# Tuning a nanobody against an Amylibacter YdhG-like protein

The target is a YdhG-like domain-containing protein from Amylibacter.

Target sequence: MKYPFSDPQIEQIFADFPSDSRLHLIELRQLIFSTGATLSHVSKIDECLRWGQPSYVSPIGTALRLGVPKSGGFGIFAHCQSNVISNFAQTFGTDFRFDGNRGVLFETREDIQPDKLCLLIKHALTYKLNRN

Starting nanobody, numbered sequentially along the chain: QVQLVESGGGLVQAGGSLRLSCAASGFTGSATYMHWYRQAPGKEREWVAAIISDGGITHYADSVKGRFTISRDNAKNTVYLQMNSLKPEDTAVYYCNVFGLDSSGLLFEYWGQGTQVTVSA

Computed backbone of the complex, before any changes:
Amino acid sequence: MKYPFSDPQIEQIFADFPSDSRLHLIELRQLIFSTGATLSHVSKIDECLRWGQPSYVSPIGTALRLGVPKSGGFGIFAHCQSNVISNFAQTFGTDFRFDGNRGVLFETREDIQPDKLCLLIKHALTYKLNRN
Amino acid sequence: QVQLVESGGGLVQAGGSLRLSCAASGFTGSATYMHWYRQAPGKEREWVAAIISDGGITHYADSVKGRFTISRDNAKNTVYLQMNSLKPEDTAVYYCNVFGLDSSGLLFEYWGQGTQVTVSA
Repeated sequence: MKYPFSDPQIEQIFADFPSDSRLHLIELRQLIFSTGATLSHVSKIDECLRWGQPSYVSPIGTALRLGVPKSGGFGIFAHCQSNVISNFAQTFGTDFRFDGNRGVLFETREDIQPDKLCLLIKHALTYKLNRN
Repeated sequence: QVQLVESGGGLVQAGGSLRLSCAASGFTGSATYMHWYRQAPGKEREWVAAIISDGGITHYADSVKGRFTISRDNAKNTVYLQMNSLKPEDTAVYYCNVFGLDSSGLLFEYWGQGTQVTVSA
């Protein structure tokens, strides 16, 4: 794994995800870290727990969270008071499914669409720079 | 419509220098990040350098630190990559990339068509 877990508690949470979502949530985690590696101000992404969910935030960004929504499948989430999900929905609304202004929802690996989703991730990781 | 046009590629001997340009047109907002990427034959595209429009802060991949310099000319809406002490391993198609939000809150990312850099031993 290119981005190994450093926190055993978070590693266990990923191991405990439903088997049909676990690998996809790991792929989303990988995409968060690989996207951040290309951003000059994102020198480190902090991986921690927020409300029981793996959370990812840079010093200049807003947090992204990974998890299994109540509807099943898997998702990526941001704080509803941020513009991360709403701007992404405005840009790609017909290409993805949303949980209001707080999440993007997926059923299958094909739903991820990494080339588009990386824009959501870039926005979140650099959030404080985009508020001009 | 937005266009990114790279130029300045070519054939150069090892130890030589090239300056790449990326001219941007058609923007309705400010790019937050401007990047150079490269792709060698048979390899994955890799990030090379970034410059942030806010503050002019620069960042480089380890493989090019000390040899490459990214810069910008806001009057010309152009980003440059000065490549010094070139090595055969730098041979690749170099791509310009911009990312940001427009004034309407729409996310954008644009790629140039690429310019070939070939470094002979």

All structures and outcomes here are computed predictions, and none has been checked by experiment.

## Mutant 1: I52V+E109R

I52V+E109R gives a large predicted loss against the starting design, our first reference. In that design, CDR2 residue I52 rests against target H41, while E109 in CDR3 lies on target L119 and forms a salt bridge with K122. The mutant has no reliable docking geometry. Arginine would put a positive charge beside that lysine, a likely cost, though the shorter valine may contribute.

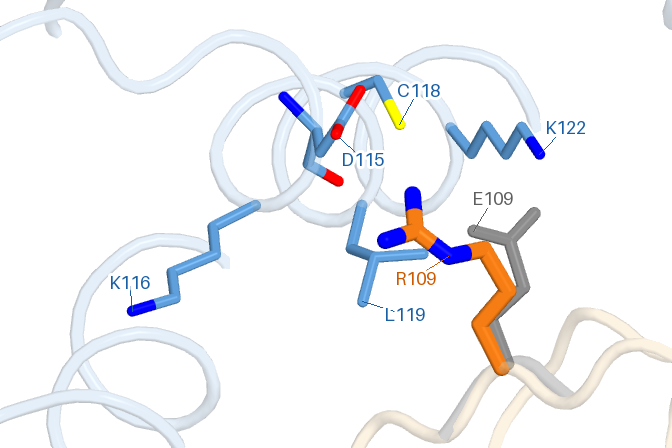
E109R overlaid on the reference pose near target L119 and K122, with the old side chain gray, the new one orange and target residues blue. Only one of the repeated predictions is pictured each time, with dashes for its possible hydrogen bonds; only those that persist from model to model count as bonds in the text.

## Mutant 2: F99Y+L107R

F99Y+L107R is predicted to bind far more weakly. In the reference, both CDR3 residues cover a helical surface: F99 meets target L119, K122 and H123, and L107 nestles among target F88, T91, L119 and H123, with a backbone hydrogen bond to T91. The mutant cannot be placed with confidence. Burying arginine in this largely nonpolar patch is probably costly, but I cannot separate that from the added tyrosine hydroxyl.

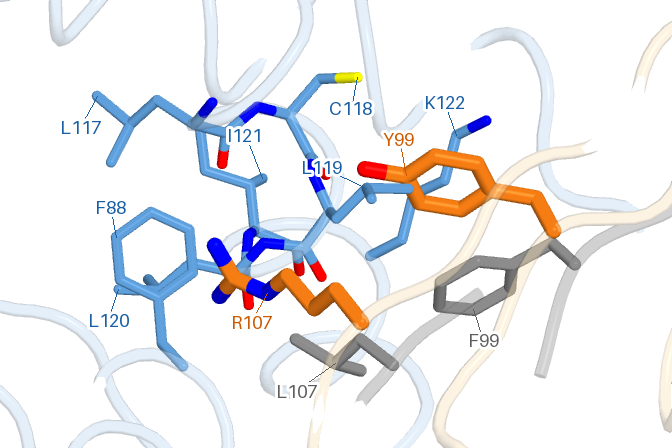
L107R and F99Y overlaid on the reference pose, near target F88, L119 and K122.

## Mutant 3: L107F+E109W

With L107F+E109W, the predicted loss is again large. Binder L107 and E109 both normally touch target L119, and no dependable complex emerges with aromatics in their place. The rings may crowd each other, and tryptophan cannot keep the salt bridge to target K122. Hydrophobic bulk alone seems insufficient here.

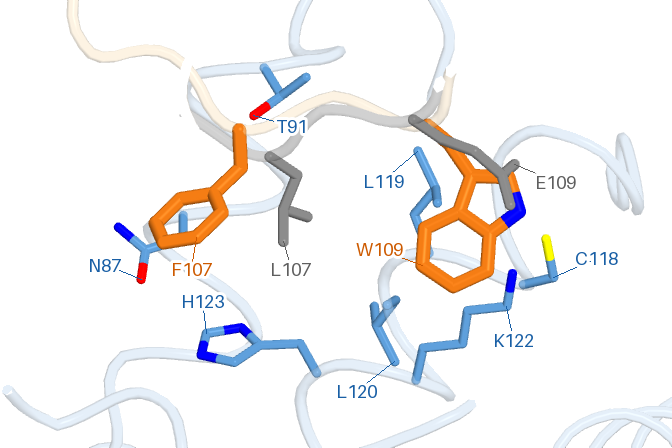
L107F and E109W superimposed on the reference pose, beside target T91, L119, K122 and H123.

## Mutant 4: A50G+L106S

A50G+L106S is predicted to bind more weakly. Binder position 50 only grazes target S40, before and after. At 106, serine replaces leucine's packing against target Q90 with a hydrogen bond, and binder H59 picks up contact with target H41. The new bond may not repay the lost side-chain surface, or glycine may loosen the strand leading into CDR2.

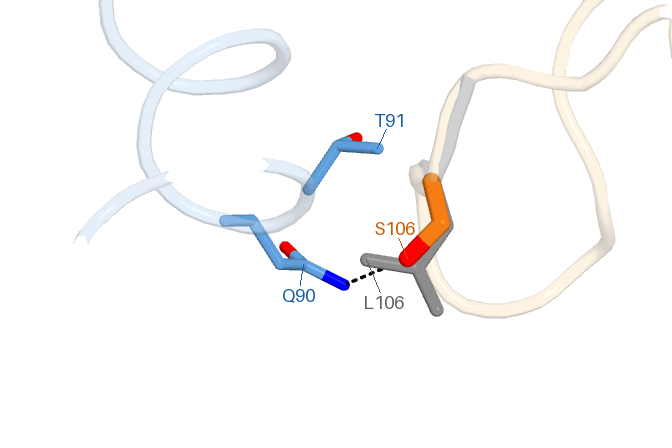
L106S beside target Q90 and T91.

## Mutant 5: D54G+L106R

D54G+L106R brings a predicted gain and becomes the reference. Binder R106 still lies along target Q90, and a long side chain with a polar tip plausibly suits that polar neighbor. Position 54 makes no lasting target contact as either residue.

The interface also shifts elsewhere. Binder Y33 moves from target S40 to H41, framework W47 moves from target T38 to S40, and framework Y37 gains a hydrogen bond to the target T38 backbone. Binder I57 lets go of target H41. Either swap could be behind this resettling.

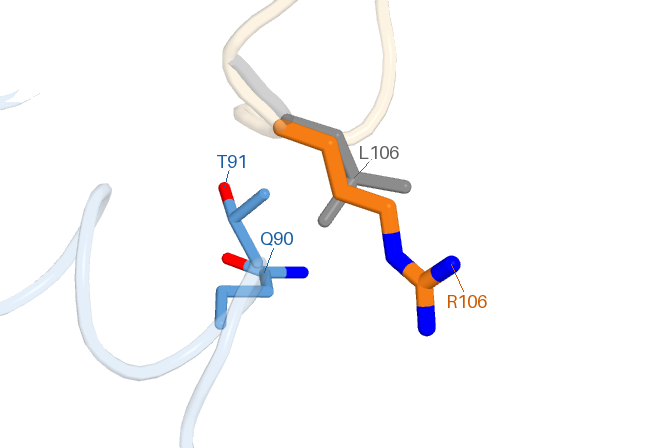
L106R beside target Q90 and T91.

## Mutant 6: I52L+L107V

A large predicted loss follows I52L+L107V. In the new reference, binder I52 touches target H41 and L129, and binder L107 sits against target F88, L119 and H123. Both swaps are conservative, yet the binding mode becomes uncertain. Valine may fall short of the patch, and leucine's different branching may fit poorly at 52.

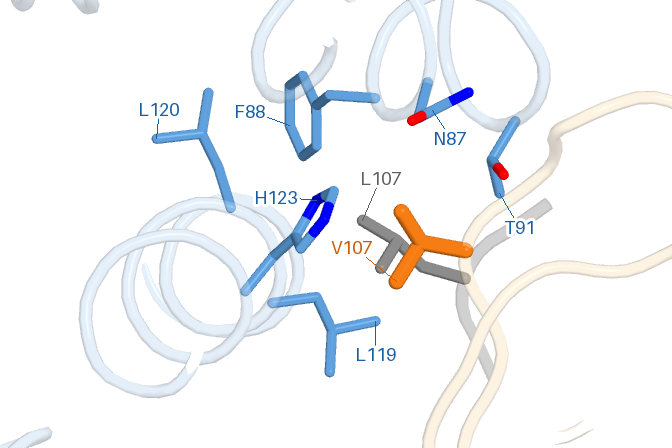
L107V among target F88, T91, L119 and H123.

## Mutant 7: G105Y+L107F

G105Y+L107F is predicted to bind much more weakly. The reference holds the CDR3 tip through backbone hydrogen bonds, from G105 to target N87 and from L107 to target T91. With no trustworthy placement for the mutant, I can only suggest that tyrosine disfavors the turn glycine allows, or that phenylalanine is the wrong shape for leucine's niche.

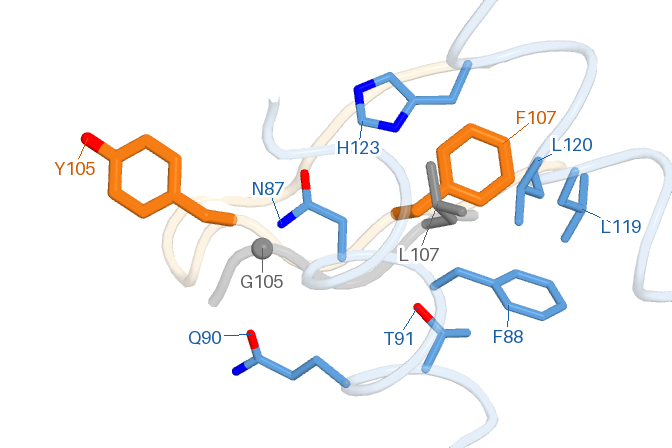
L107F and G105Y laid onto the reference pose, near target N87, F88, T91 and H123.

## Mutant 8: T32I+H59F

T32I+H59F is predicted to bind more tightly, and both swaps carry forward into the reference. Binder I32 keeps threonine's contacts with target L129 and N130, minus the hydrogen bond to N130. Likewise, F59 stays against target H41 but gives up the hydrogen bond that H59 makes there in the outgoing reference.

Elsewhere, binder Y33 leaves target L129, binder L101 leaves target H123, and the binder S104 backbone loses its bond to target Q90. The contacts alone do not explain the gain. Perhaps nonpolar surface is worth more here than hydrogen bonds that compete with water.

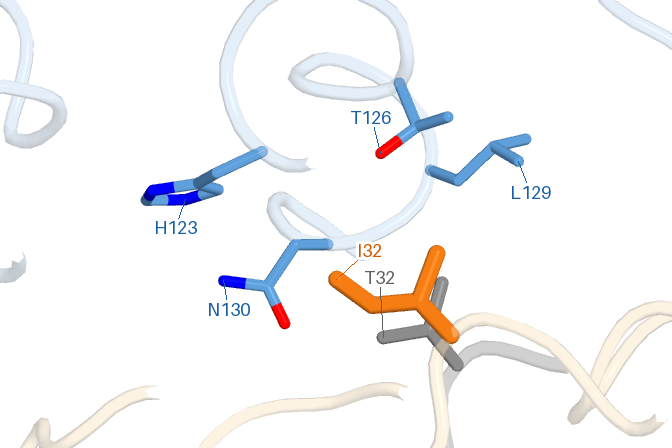
T32I near target T126, L129 and N130.

## Mutant 9: Y33R+L107R

For Y33R+L107R, the prediction is a large loss. Binder Y33 normally spreads over target L39, H41 and T126, while binder L107 covers the patch around target F88 and L119. The mutant finds no convincing orientation. Flexible, charged side chains probably substitute poorly for this packing, though either swap might suffice.

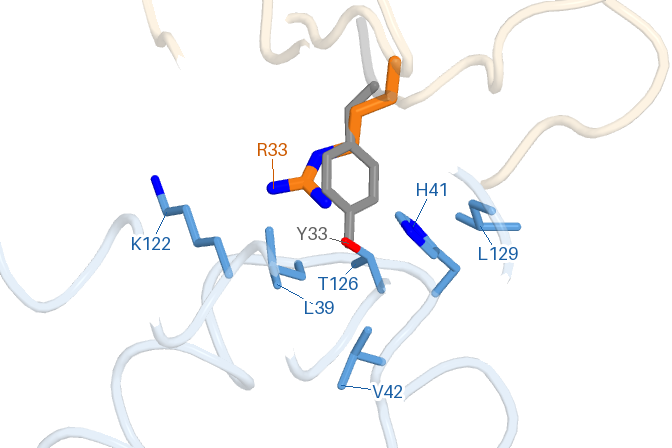
Y33R overlaid on the reference pose, near target L39, H41 and T126.

## Mutant 10: F59S+F99W

F59S+F99W also produces a large predicted loss. Binder S59 keeps contact with target H41 and adds a hydrogen bond. W99 stays on target K122 but trades L119 and H123 for L39 and T126.

CDR1 rearranges too: Y33 goes from target L39 to L129, I32 loses target L129 and N130, and A31 meets target N130. Binder L101 regains target H123. My reading is that the larger indole displaces Y33, although losing the ring at 59 may matter as well.

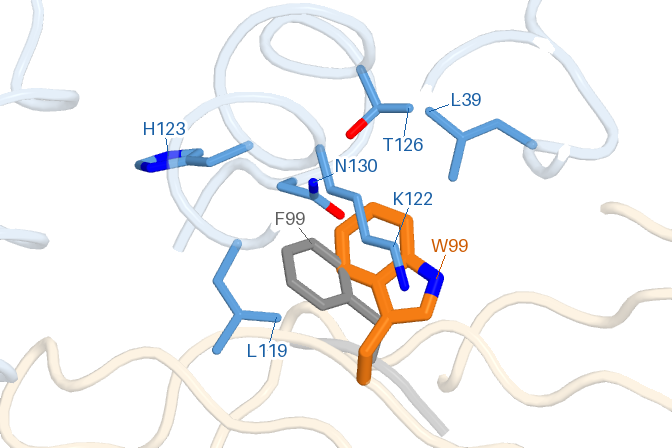
F99W among target L39, L119, K122, H123 and T126.

## Mutant 11: S104N+E109W

S104N+E109W is predicted to bind far more weakly. Binder S104 only brushes target Q90 in the reference, whereas E109 pairs with target K122. The modelled complex is too uncertain to read. Losing that charge pair is the simplest explanation, and it fits mutants 1 and 3.

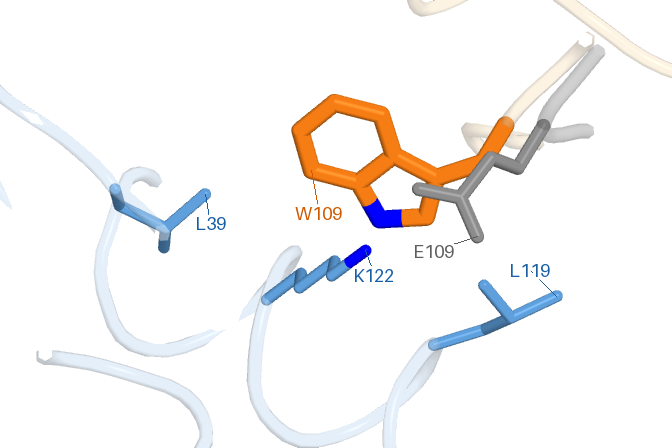
E109W superimposed on the reference pose, beside target L39, L119 and K122.

## Mutant 12: I32T+I52L

I32T+I52L comes out as a predicted loss. In the reference, binder I32 touches target L129 and N130, and binder I52 touches target H41 and L129. Neither replacement keeps a stable contact, so threonine does not recover its earlier hydrogen bond. The isoleucines appear to hold this edge of the interface around target L129.

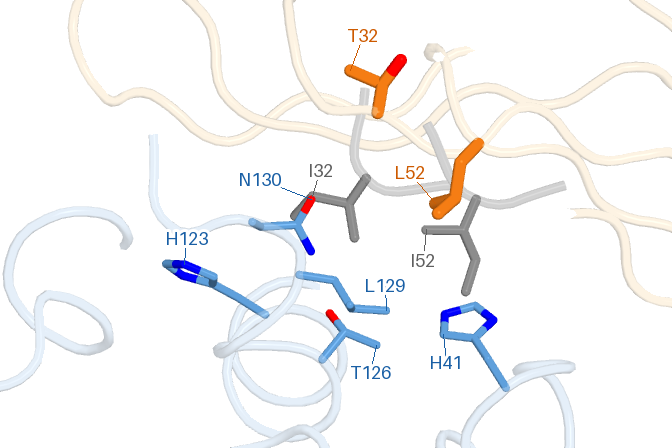
I32T and I52L near target H41, L129 and N130.

## Mutant 13: F99L+L107R

The predicted loss for F99L+L107R is large. Binder F99 and L107 ordinarily share target L119 and H123, and without them the docking is unresolved. L107R has now fared equally badly with three different partners, which points toward the arginine and says little about leucine at 99.

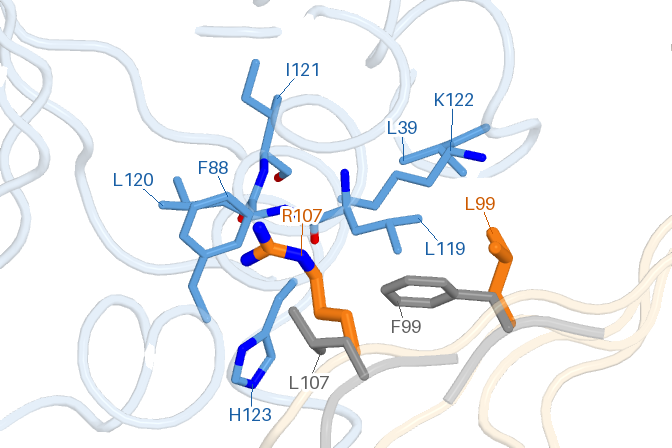
L107R and F99L laid onto the reference pose, near target F88, L119, K122 and H123.

## Mutant 14: S30R+G55S

S30R+G55S yields a predicted gain and takes over as the reference. Binder S30 skims target N130, and R30 just reaches target N132. Position 55 has no persistent target contact either way. The new hydrogen bond lies elsewhere, between binder H35 and the target S40 backbone. Arginine might benefit from the carboxylate at the target's C terminus, but the local contacts do not account for the gain.

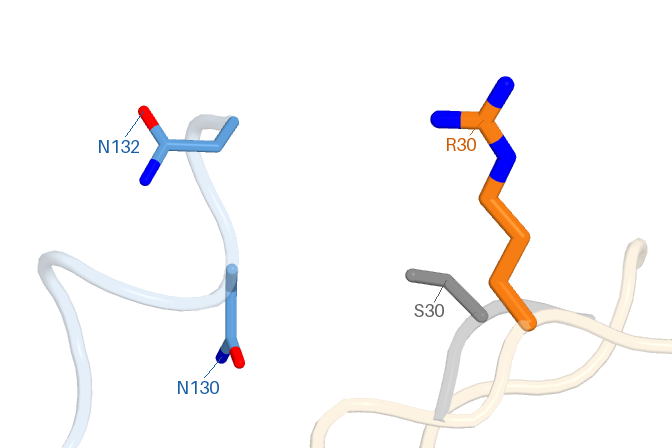
S30R beside target N130 and N132.

## Mutant 15: S104N+L107V

S104N+L107V is predicted to bind much more weakly. Binder S104 has only a glancing contact with target Q90 to lose, while L107 spans target F88, L119 and H123. No well-defined complex results. Valine's shorter reach is again a plausible cause, though S104N also appears in the large loss of mutant 11 and cannot be cleared.

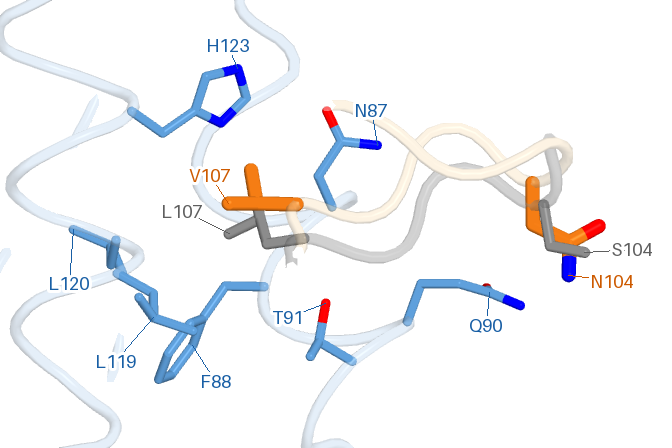
L107V and S104N overlaid on the reference pose, near target F88, Q90, L119 and H123.

## Mutant 16: F59H+E109D

F59H+E109D leads to a predicted loss. Binder H59 still meets target H41, and D109 retains both target L119 and the K122 salt bridge. However, binder F99 slips off target L119, while binder Y33 gains contact with target L129 and a hydrogen bond to H41. The shorter acid may tug CDR3 out of position, or histidine may give back some of the gain from mutant 8.

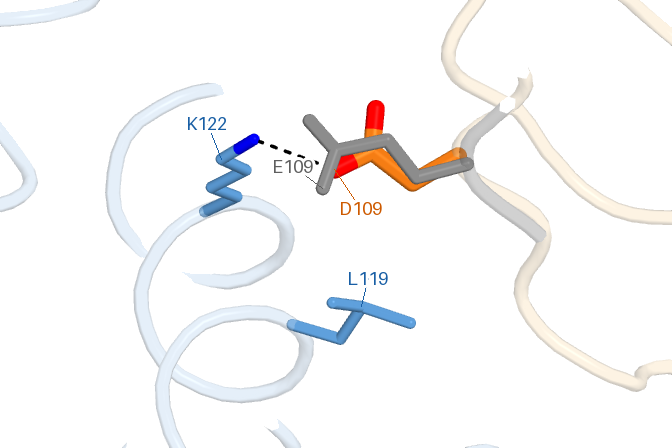
E109D beside target L119 and K122.

## Mutant 17: F59H+L107S

F59H+L107S shows a large predicted loss. The swaps alter the ring against target H41 and remove the leucine against target F88, L119 and H123, leaving the nanobody without a credible placement. Since mutant 16 stays docked with F59H, the small, polar serine is the likelier cause.

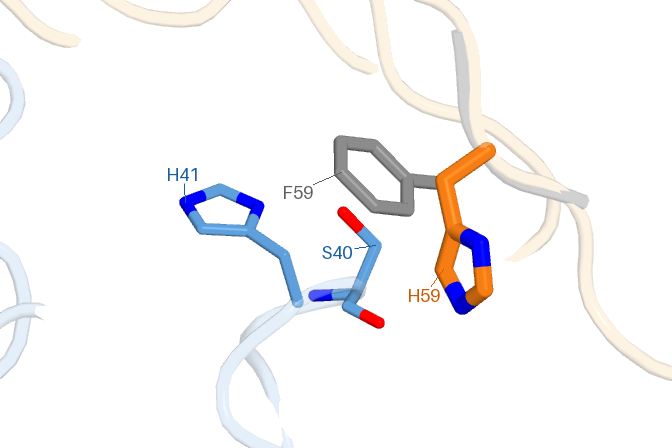
F59H superimposed on the reference pose, beside target S40 and H41.

## The resulting design

Mutant 14 is the best overall. It carries S30R+T32I+D54G+G55S+H59F+L106R and is predicted to bind far more tightly than the starting nanobody, with a confidently modelled interface.

Final sequence: QVQLVESGGGLVQAGGSLRLSCAASGFTGRAIYMHWYRQAPGKEREWVAAIISGSGITFYADSVKGRFTISRDNAKNTVYLQMNSLKPEDTAVYYCNVFGLDSSGRLFEYWGQGTQVTVSA

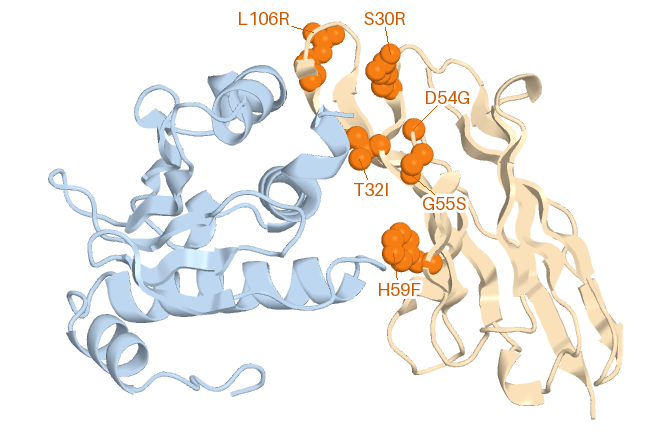
The whole final complex, with the target pale blue, the binder pale orange and side chains that differ from the start as orange spheres.

## What this target wants from a binder

The predictions favor a closely fitted CDR3: leucine at 107 against target F88, L119 and H123, phenylalanine at 99 across target L119, K122 and H123, and glutamate at 109 paired with target K122. Backbone hydrogen bonds from binder G105 and L107 to target N87 and T91 appear to steady the loop.

Around target L39, H41 and L129, they favor aromatic and branched nonpolar side chains, namely binder Y33, F59, I32 and I52. Binder H35, Y37 and W47 support these along target T38 to S40. The predicted gains come from pairs of swaps outside the CDR3 anchors, including those that put arginine at 106 and 30, beside polar target residues.

Every swap comes with a partner, so single-residue preferences remain inferences. Even so, every mutant that makes 107 charged, aromatic or smaller shows a large predicted loss, as does every one that removes the acid at 109 or replaces F99. The predictions favor leaving those anchors alone and varying the rim.